Side-chain replacements in a minibinder against a Clostridium cation transporter

The target is a cation transporter from Clostridium, or possibly one domain of it. Its binding site is mostly helical, with many aliphatic and aromatic side chains and several charged ones.

Target sequence: MENLKKHIFKHFAKVKVVHSMPGRLRLKLVNTSNIPEEYSYYIKYLKDALCILPGIDKVKFNHVIGTILIEYNVDKVYEEKILGWIDTIIKVGADNFQLIKDYGENNLQYVVDTLEQQLKDVVHKI

The binder has 65 residues and meets the site with two helices.

Starting sequence: NSKKAVMAFLISFYALLAAYIERLIEELEEEEGDEEAEEIKKELEEMAEFLKKLIEKLEELIRRS

Structure prediction before any mutation:
Amino acid sequence: MENLKKHIFKHFAKVKVVHSMPGRLRLKLVNTSNIPEEYSYYIKYLKDALCILPGIDKVKFNHVIGTILIEYNVDKVYEEKILGWIDTIIKVGADNFQLIKDYGENNLQYVVDTLEQQLKDVVHKI
Amino acid sequence: NSKKAVMAFLISFYALLAAYIERLIEELEEEEGDEEAEEIKKELEEMAEFLKKLIEKLEELIRRS
Repeated sequence: MENLKKHIFKHFAKVKVVHSMPGRLRLKLVNTSNIPEEYSYYIKYLKDALCILPGIDKVKFNHVIGTILIEYNVDKVYEEKILGWIDTIIKVGADNFQLIKDYGENNLQYVVDTLEQQLKDVVHKI
Repeated sequence: NSKKAVMAFLISFYALLAAYIERLIEELEEEEGDEEAEEIKKELEEMAEFLKKLIEKLEELIRRS
């Protein structure tokens, strides 16, 4: 079971840069294409998640091919910082899965508060 | 605020994870008759069900906030 979870998280969130130019970044989620409508509905929250990093203006997800289009303000942020932020939030989600299993039903607010603090600490360092 | 952003992150992250797990389950459907594959499939199904419930609770929470 533990090896299965490690395998899943290791391979789940692989991201490749498909195209990059100033103010526009297109990423491919290598292992996520043809996402069922049931789950693609929730991807509408992706912009709000990424906008913790100042300077991200627009996020669009294509659930058929598994790509994320990011438009950003070049005066506020640059490609490597966006990629570092994405790597960081992926790691936070993976590392805290057990906390979410333990508290997600009984005290979901505690999970949110704990992760908010972790993300605040990290966003100032990247 | 930042709490809404955290909830949005968890919703989107675990929805993508659940979609990935469903694809793994489909790949294992092609391995019929393998006892180990059936055990892994069952664990993946339980994980996907947990994630669906979690996502729904998170969306309820974000609407109240």

All structures and binding effects here are computed predictions, and experiments might show something different. Each step makes one or more replacements in the binder and is compared with the parent sequence, the best design up to that point.

The first step is Ile62→Tyr, in the second helix, where isoleucine rests on target Tyr45. The variant is predicted to bind more tightly and becomes the parent sequence. Tyrosine keeps that contact and adds a hydrogen bond to target Asp48, so its hydroxyl may contribute to the gain.

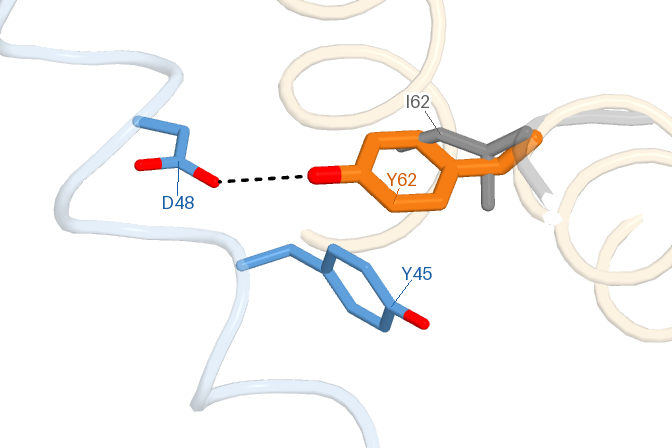
Ile62→Tyr, with the old side chain gray, the new one orange, and target Tyr45 and Asp48 blue. Dashes in these pictures mark polar contacts in a single prediction; the text follows the consensus of the predictions, so the two can differ.

Phe50→Gln replaces a second-helix ring lying against target Phe97, Ile100 and Lys101. Predicted binding is weaker, and the replacement is dropped. Glutamine only grazes target Lys101, probably leaving a hydrophobic patch poorly covered.

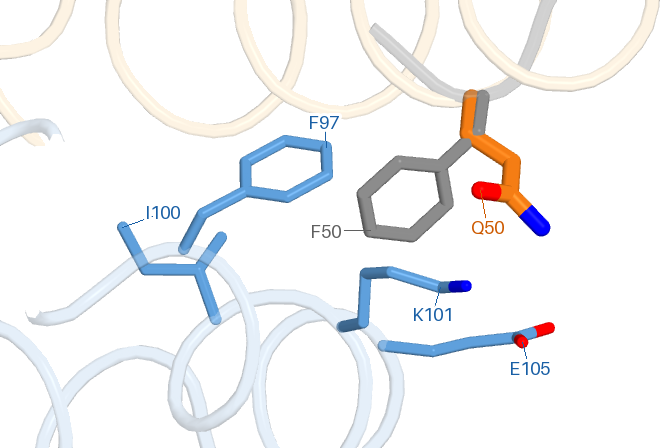
Phe50→Gln beside target Phe97, Ile100 and Lys101.

Next come Leu44→Lys, Lys52→Thr and Lys57→Arg, all in the second helix. The original residues respectively touch target Leu4, form a salt bridge with target Glu38, and hydrogen-bond to the backbone of target Glu105. The combination is predicted to impair binding and is discarded. The first contact survives, but both polar interactions disappear, a plausible cost that cannot be assigned to one replacement.

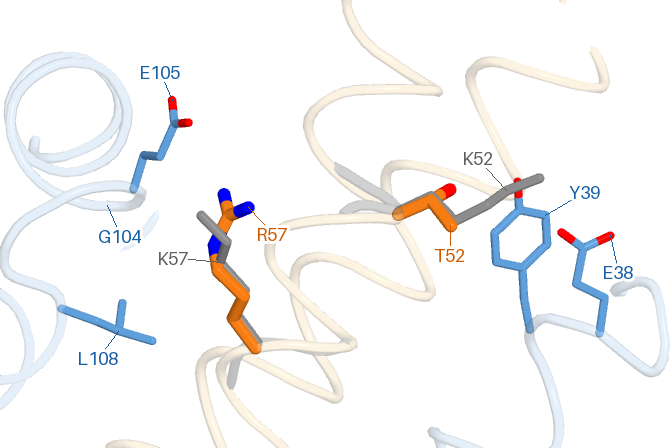
Lys52→Thr and Lys57→Arg with target Glu38, Tyr39 and Glu105.

Another step combines Ser2→Arg, Leu16→Met and Glu56→Lys. In the first helix, the serine hydrogen-bonds to target Glu116 and the leucine contacts target Phe12 and Ile43; in the second, the glutamate skims target Tyr42. This variant is predicted to bind much more weakly and is set aside. Methionine adds contact with target Leu29, while arginine loses the hydrogen bond and extends to target Lys120. Binder Lys3 also loses its salt bridge to target Glu116, so disturbed polar pairing may be partly responsible.

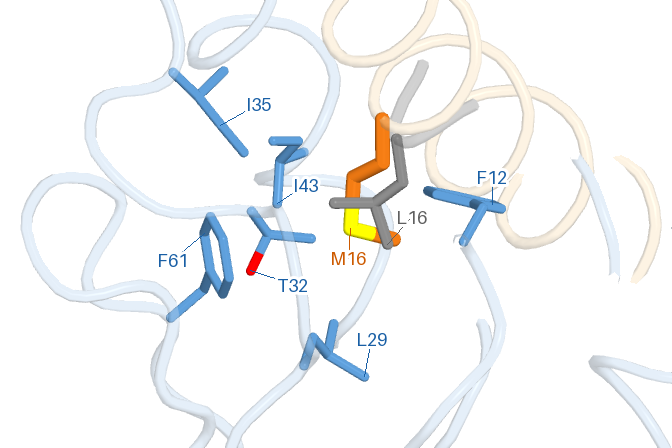
Leu16→Met among target Phe12, Leu29 and Ile43.

Ala5→Val, Met7→Phe and Tyr20→Leu all alter the first helix. The alanine touches target Ile52, the methionine target Val112, and the tyrosine target Ile8, Phe12 and Asn31. Together the replacements are predicted to destabilize the complex greatly, so none is kept. Valine and phenylalanine retain their partners, but leucine reaches only target His11 and Phe12, and binder Val6 leaves target Val112 and Leu115. Both added bulk and the missing ring could matter.

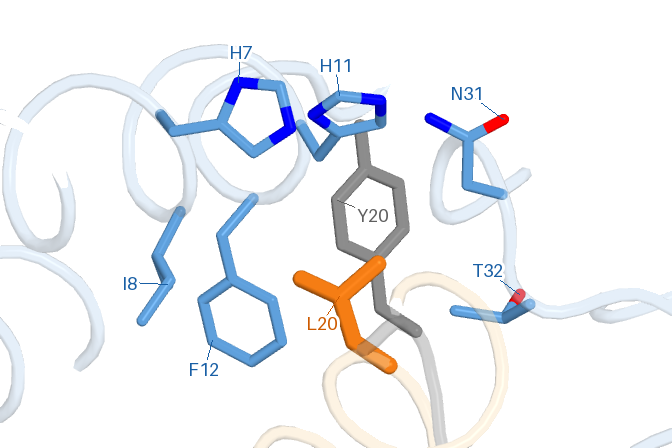
Tyr20→Leu near target Ile8, His11, Phe12 and Asn31.

Tyr20→Phe removes the hydroxyl from the ring facing target Ile8, Phe12 and Asn31. Predicted binding is about the same, and tyrosine stays. Phenylalanine preserves these contacts and adds target His11, suggesting that the hydroxyl is dispensable.

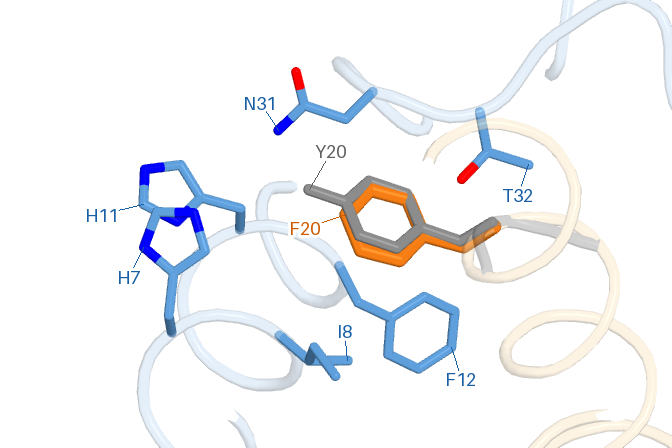
Tyr20→Phe near target Ile8, His11, Phe12 and Asn31.

Ala15→Trp enlarges a first-helix residue that sits against target Tyr42. It is predicted to impair binding and is rejected. Tryptophan additionally reaches target Ile35, Tyr39 and Phe61, but binder Ala18 and Ala19 lose their contacts with target Tyr39 and Ile35, respectively. The large ring probably displaces neighbors that already fit closely.

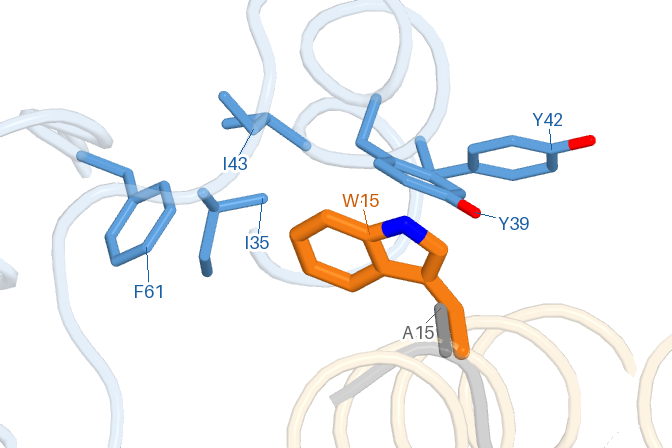
Ala15→Trp among target Ile35, Tyr39, Tyr42 and Phe61.

Glu43→Phe and Leu54→Phe change second-helix residues that touch target Met1 and Ile100, respectively. The pair is predicted to stabilize the complex, and both enter the parent sequence. Keeping the old contacts, binder Phe43 extends to target Leu4 and Lys5, and binder Phe54 to target Gly104 and Leu108. Broader nonpolar coverage is a likely reason, though each ring's share is unknown.

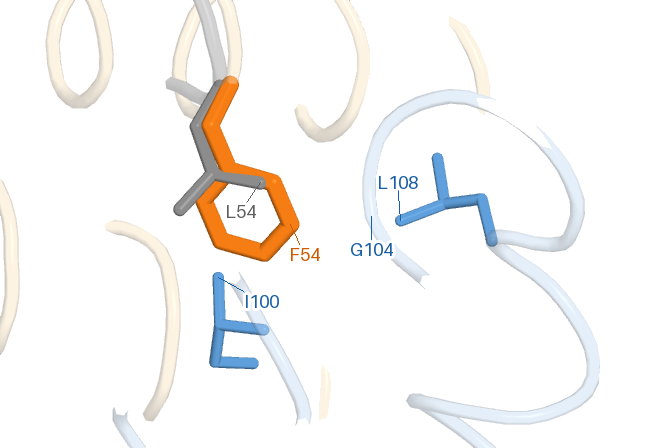
Leu54→Phe beside target Ile100, Gly104 and Leu108.

Met7→Leu and Phe43→Trp follow. The methionine contacts target Val112, and the phenylalanine target Met1, Leu4 and Lys5. Predicted binding is weaker, so the parent sequence stands. Tryptophan has the same partners, whereas leucine scarcely reaches target Val112. Either leucine's shorter reach or tryptophan's bulk might be the cause.

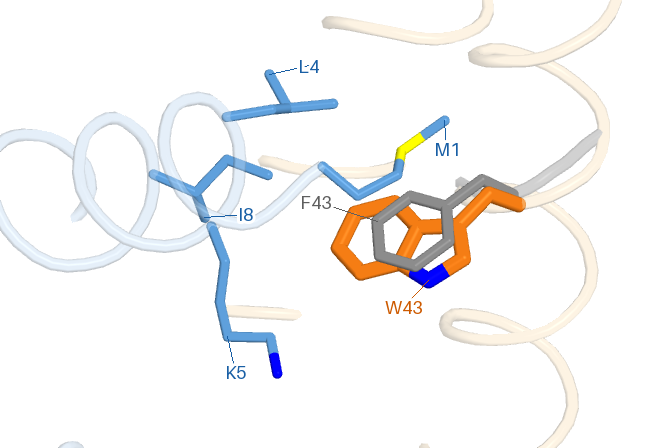
Phe43→Trp with target Met1, Leu4 and Lys5.

Arg23→Lys replaces a first-helix residue that hydrogen-bonds to the side chain and backbone of target Ser33. Predicted binding hardly changes, and arginine remains. Lysine merely brushes target Asn31 and Ser33, so those bonds seem to add little, perhaps because water can replace them.

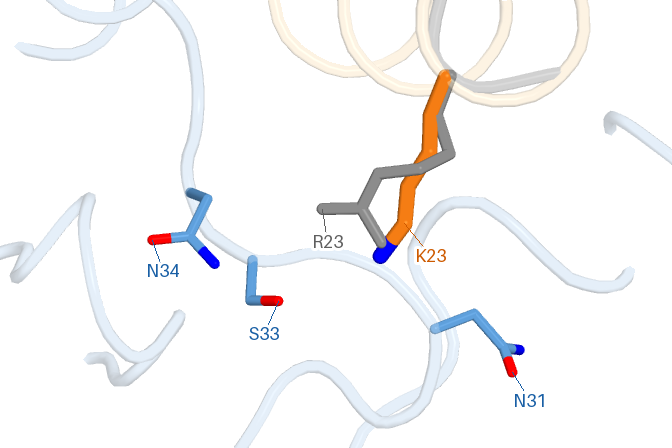
Arg23→Lys near target Asn31, Ser33 and Asn34.

Glu39→Leu alters a second-helix residue in marginal contact with target Met1. It is predicted to leave binding essentially unchanged and is not adopted. Leucine is equally peripheral and presumably buries little surface.

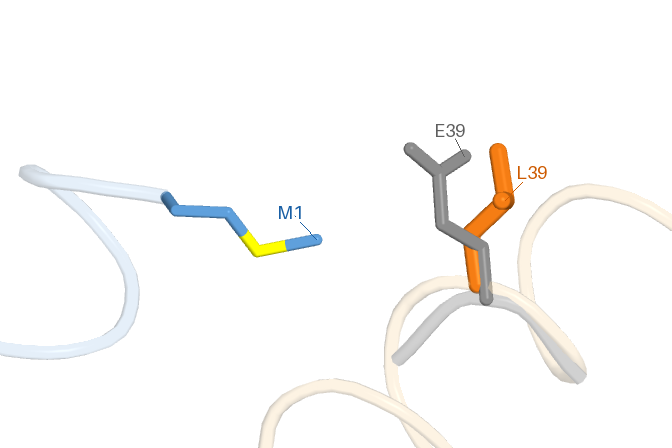
Glu39→Leu beside target Met1.

Leu16→Val and Tyr20→Leu return to the first helix, where the original leucine now meets target Phe12, Ala13 and Leu29, and the tyrosine target Ile8, Phe12 and Asn31. Predicted binding is far weaker, and neither is kept. Valine trades those partners for target Ile43, while the new leucine misses target Ile8. The smaller side chains probably underfill the region around target Phe12, though their effects cannot be separated.

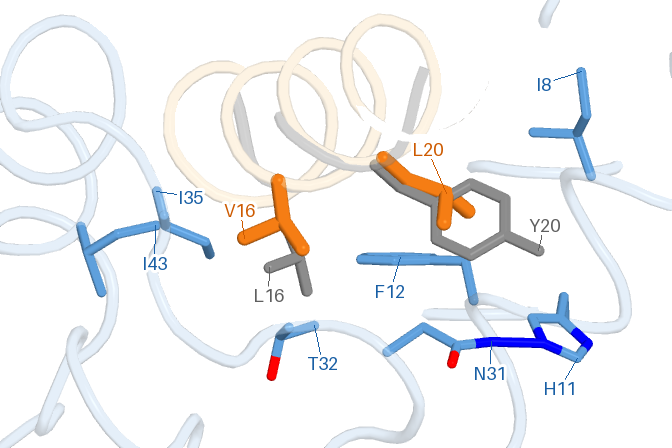
Leu16→Val and Tyr20→Leu with target Ile8, Phe12, Asn31 and Ile43.

Leu10→Trp, Ile40→Leu and Leu61→Trp span both helices. The original leucines contact target Leu115 and Leu108, respectively, and the isoleucine grazes target Met1 and Leu4. The variant is predicted to bind more weakly and is dropped. Binder Leu40 settles on target Leu4, and both tryptophans gain contacts, including hydrogen bonds to the target's Leu115 backbone and Gln109. However, binder Ser2, Ala5 and Val6 each lose an interaction, suggesting that the bulk unseats the start of the first helix.

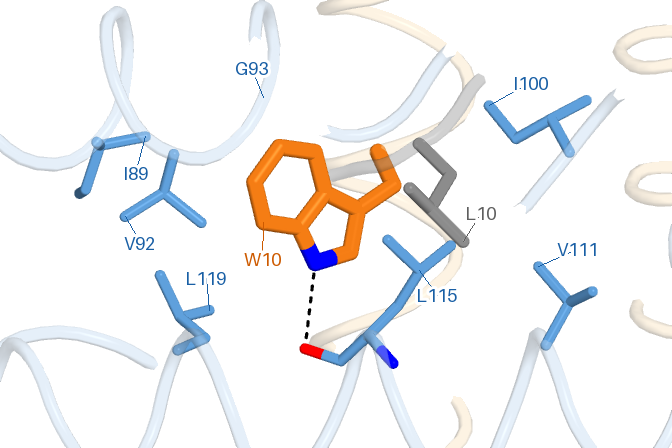
Leu10→Trp among target Ile89, Gly93, Leu115 and Leu119.

Glu59→Asp shortens a second-helix residue that touches target Tyr42 and hydrogen-bonds to target Tyr41 and Tyr45. The variant is predicted to bind about as tightly, and glutamate stays. Aspartate loses target Tyr41 but keeps the other partners. Binder Arg63 also moves away from the like charge of target Lys44, which may offset the loss.

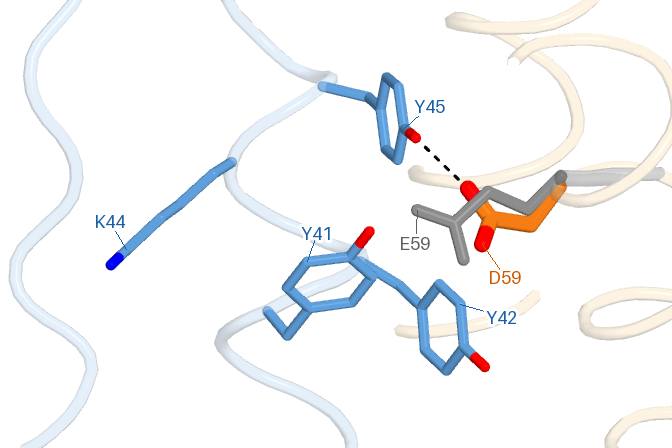
Glu59→Asp beside target Tyr41, Tyr42, Lys44 and Tyr45.

Phe13→Val replaces a first-helix ring nestled among target Phe9, Phe12, Ile90 and Gly93. It is predicted to destabilize the complex and is discarded. Valine reaches only target Phe12 and Ile89, likely leaving part of this pocket empty.

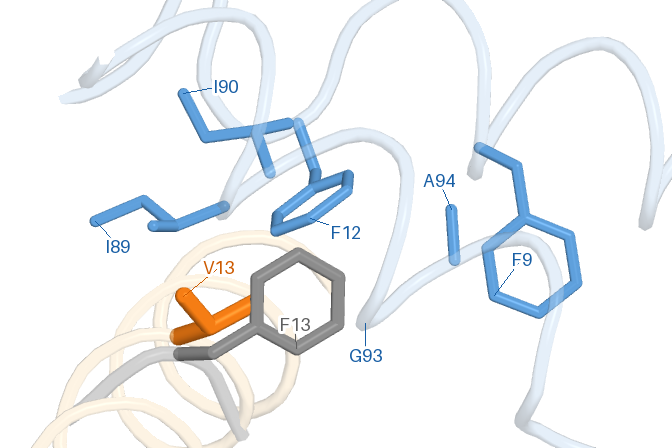
Phe13→Val among target Phe9, Phe12, Ile89, Ile90 and Gly93.

Glu39→Met and Lys52→Arg change the glutamate skimming target Met1 and the lysine paired with target Glu38. Predicted binding holds steady, and the parent sequence is retained. Methionine stays peripheral, while arginine preserves the salt bridge and adds a hydrogen bond to target Tyr39. Either positive side chain appears to serve.

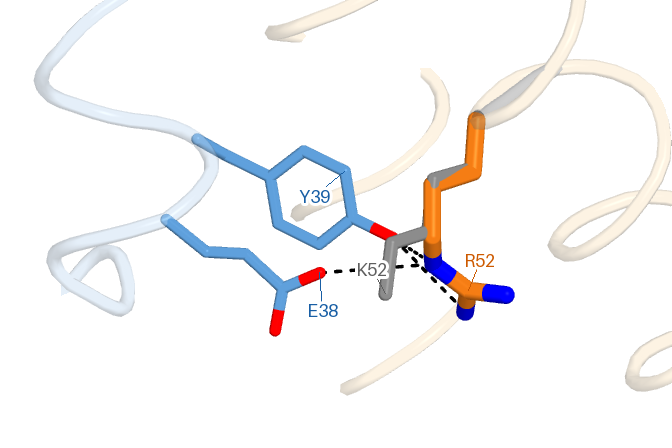
Lys52→Arg with target Glu38 and Tyr39.

Val6→Ala, Phe13→Tyr and Glu22→Thr all lie in the first helix. The valine touches target Val112, Leu115, Glu116 and Leu119, the phenylalanine sits among target Phe9, Phe12, Ile90 and Gly93, and the glutamate hydrogen-bonds to target Tyr39. The combination is predicted to improve binding, and all three are kept. Tyrosine retains the ring's contacts and adds hydrogen bonds to the backbone of target Ile90 and Ala94. Alanine keeps only target Leu115 and Glu116, and threonine loses the hydrogen bond, while binder Phe9 gains target Val92 and Leu115. The anchored hydroxyl and closer neighboring packing may both help, but no replacement is tested alone.

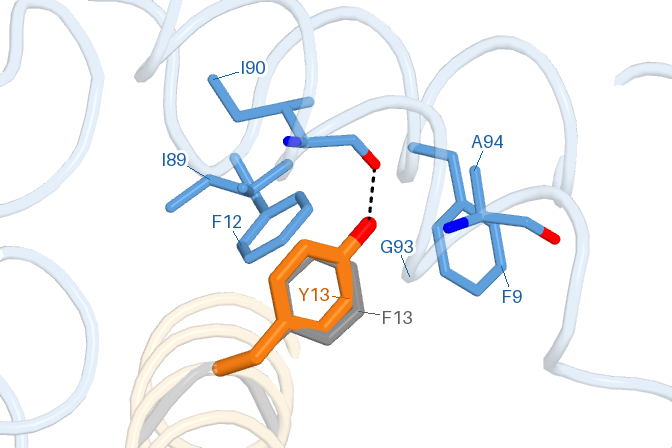
Phe13→Tyr among target Phe9, Phe12, Ile90, Gly93 and Ala94.

This last variant is the best overall and is predicted to bind much more tightly than the starting design, with a confidently modelled interface. It carries Val6→Ala, Phe13→Tyr, Glu22→Thr, Glu43→Phe, Leu54→Phe and Ile62→Tyr. Binder Tyr62 still rests on target Tyr45 but no longer bonds to target Asp48, so that bond's importance is uncertain.

Final sequence: NSKKAAMAFLISYYALLAAYITRLIEELEEEEGDEEAEEIKKFLEEMAEFLKKFIEKLEELYRRS

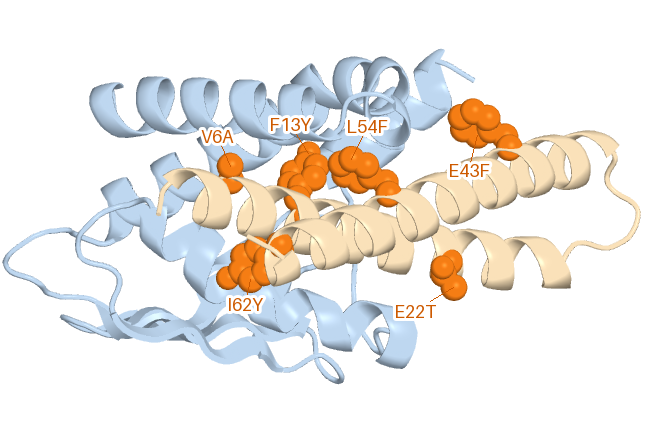
The final complex, with the target pale blue, the binder pale orange, and side chains that differ from the start as orange spheres.

The predictions favor a binder that covers this target's nonpolar surface with well-fitted rings. On the first helix, that means an aromatic residue at position 13, where tyrosine can also bond to the target backbone, and probably leucine at 16 and tyrosine or phenylalanine at 20, all around target Phe12. On the second, they favor phenylalanine at 50 near target Ile100, the phenylalanine pair at 43 and 54, and tyrosine at 62. Polar pairing with target Glu38 and Glu116 seems worth preserving, although that evidence comes from combined replacements. Binder positions 23, 39 and 59 tolerate the changes tried.

The predictions disfavor swapping the rings at binder positions 13, 50 and probably 20 for smaller side chains. They also favor keeping alanine at 15 and caution against excess bulk: every variant with a new tryptophan is predicted to bind more weakly, even when that ring touches more of the target.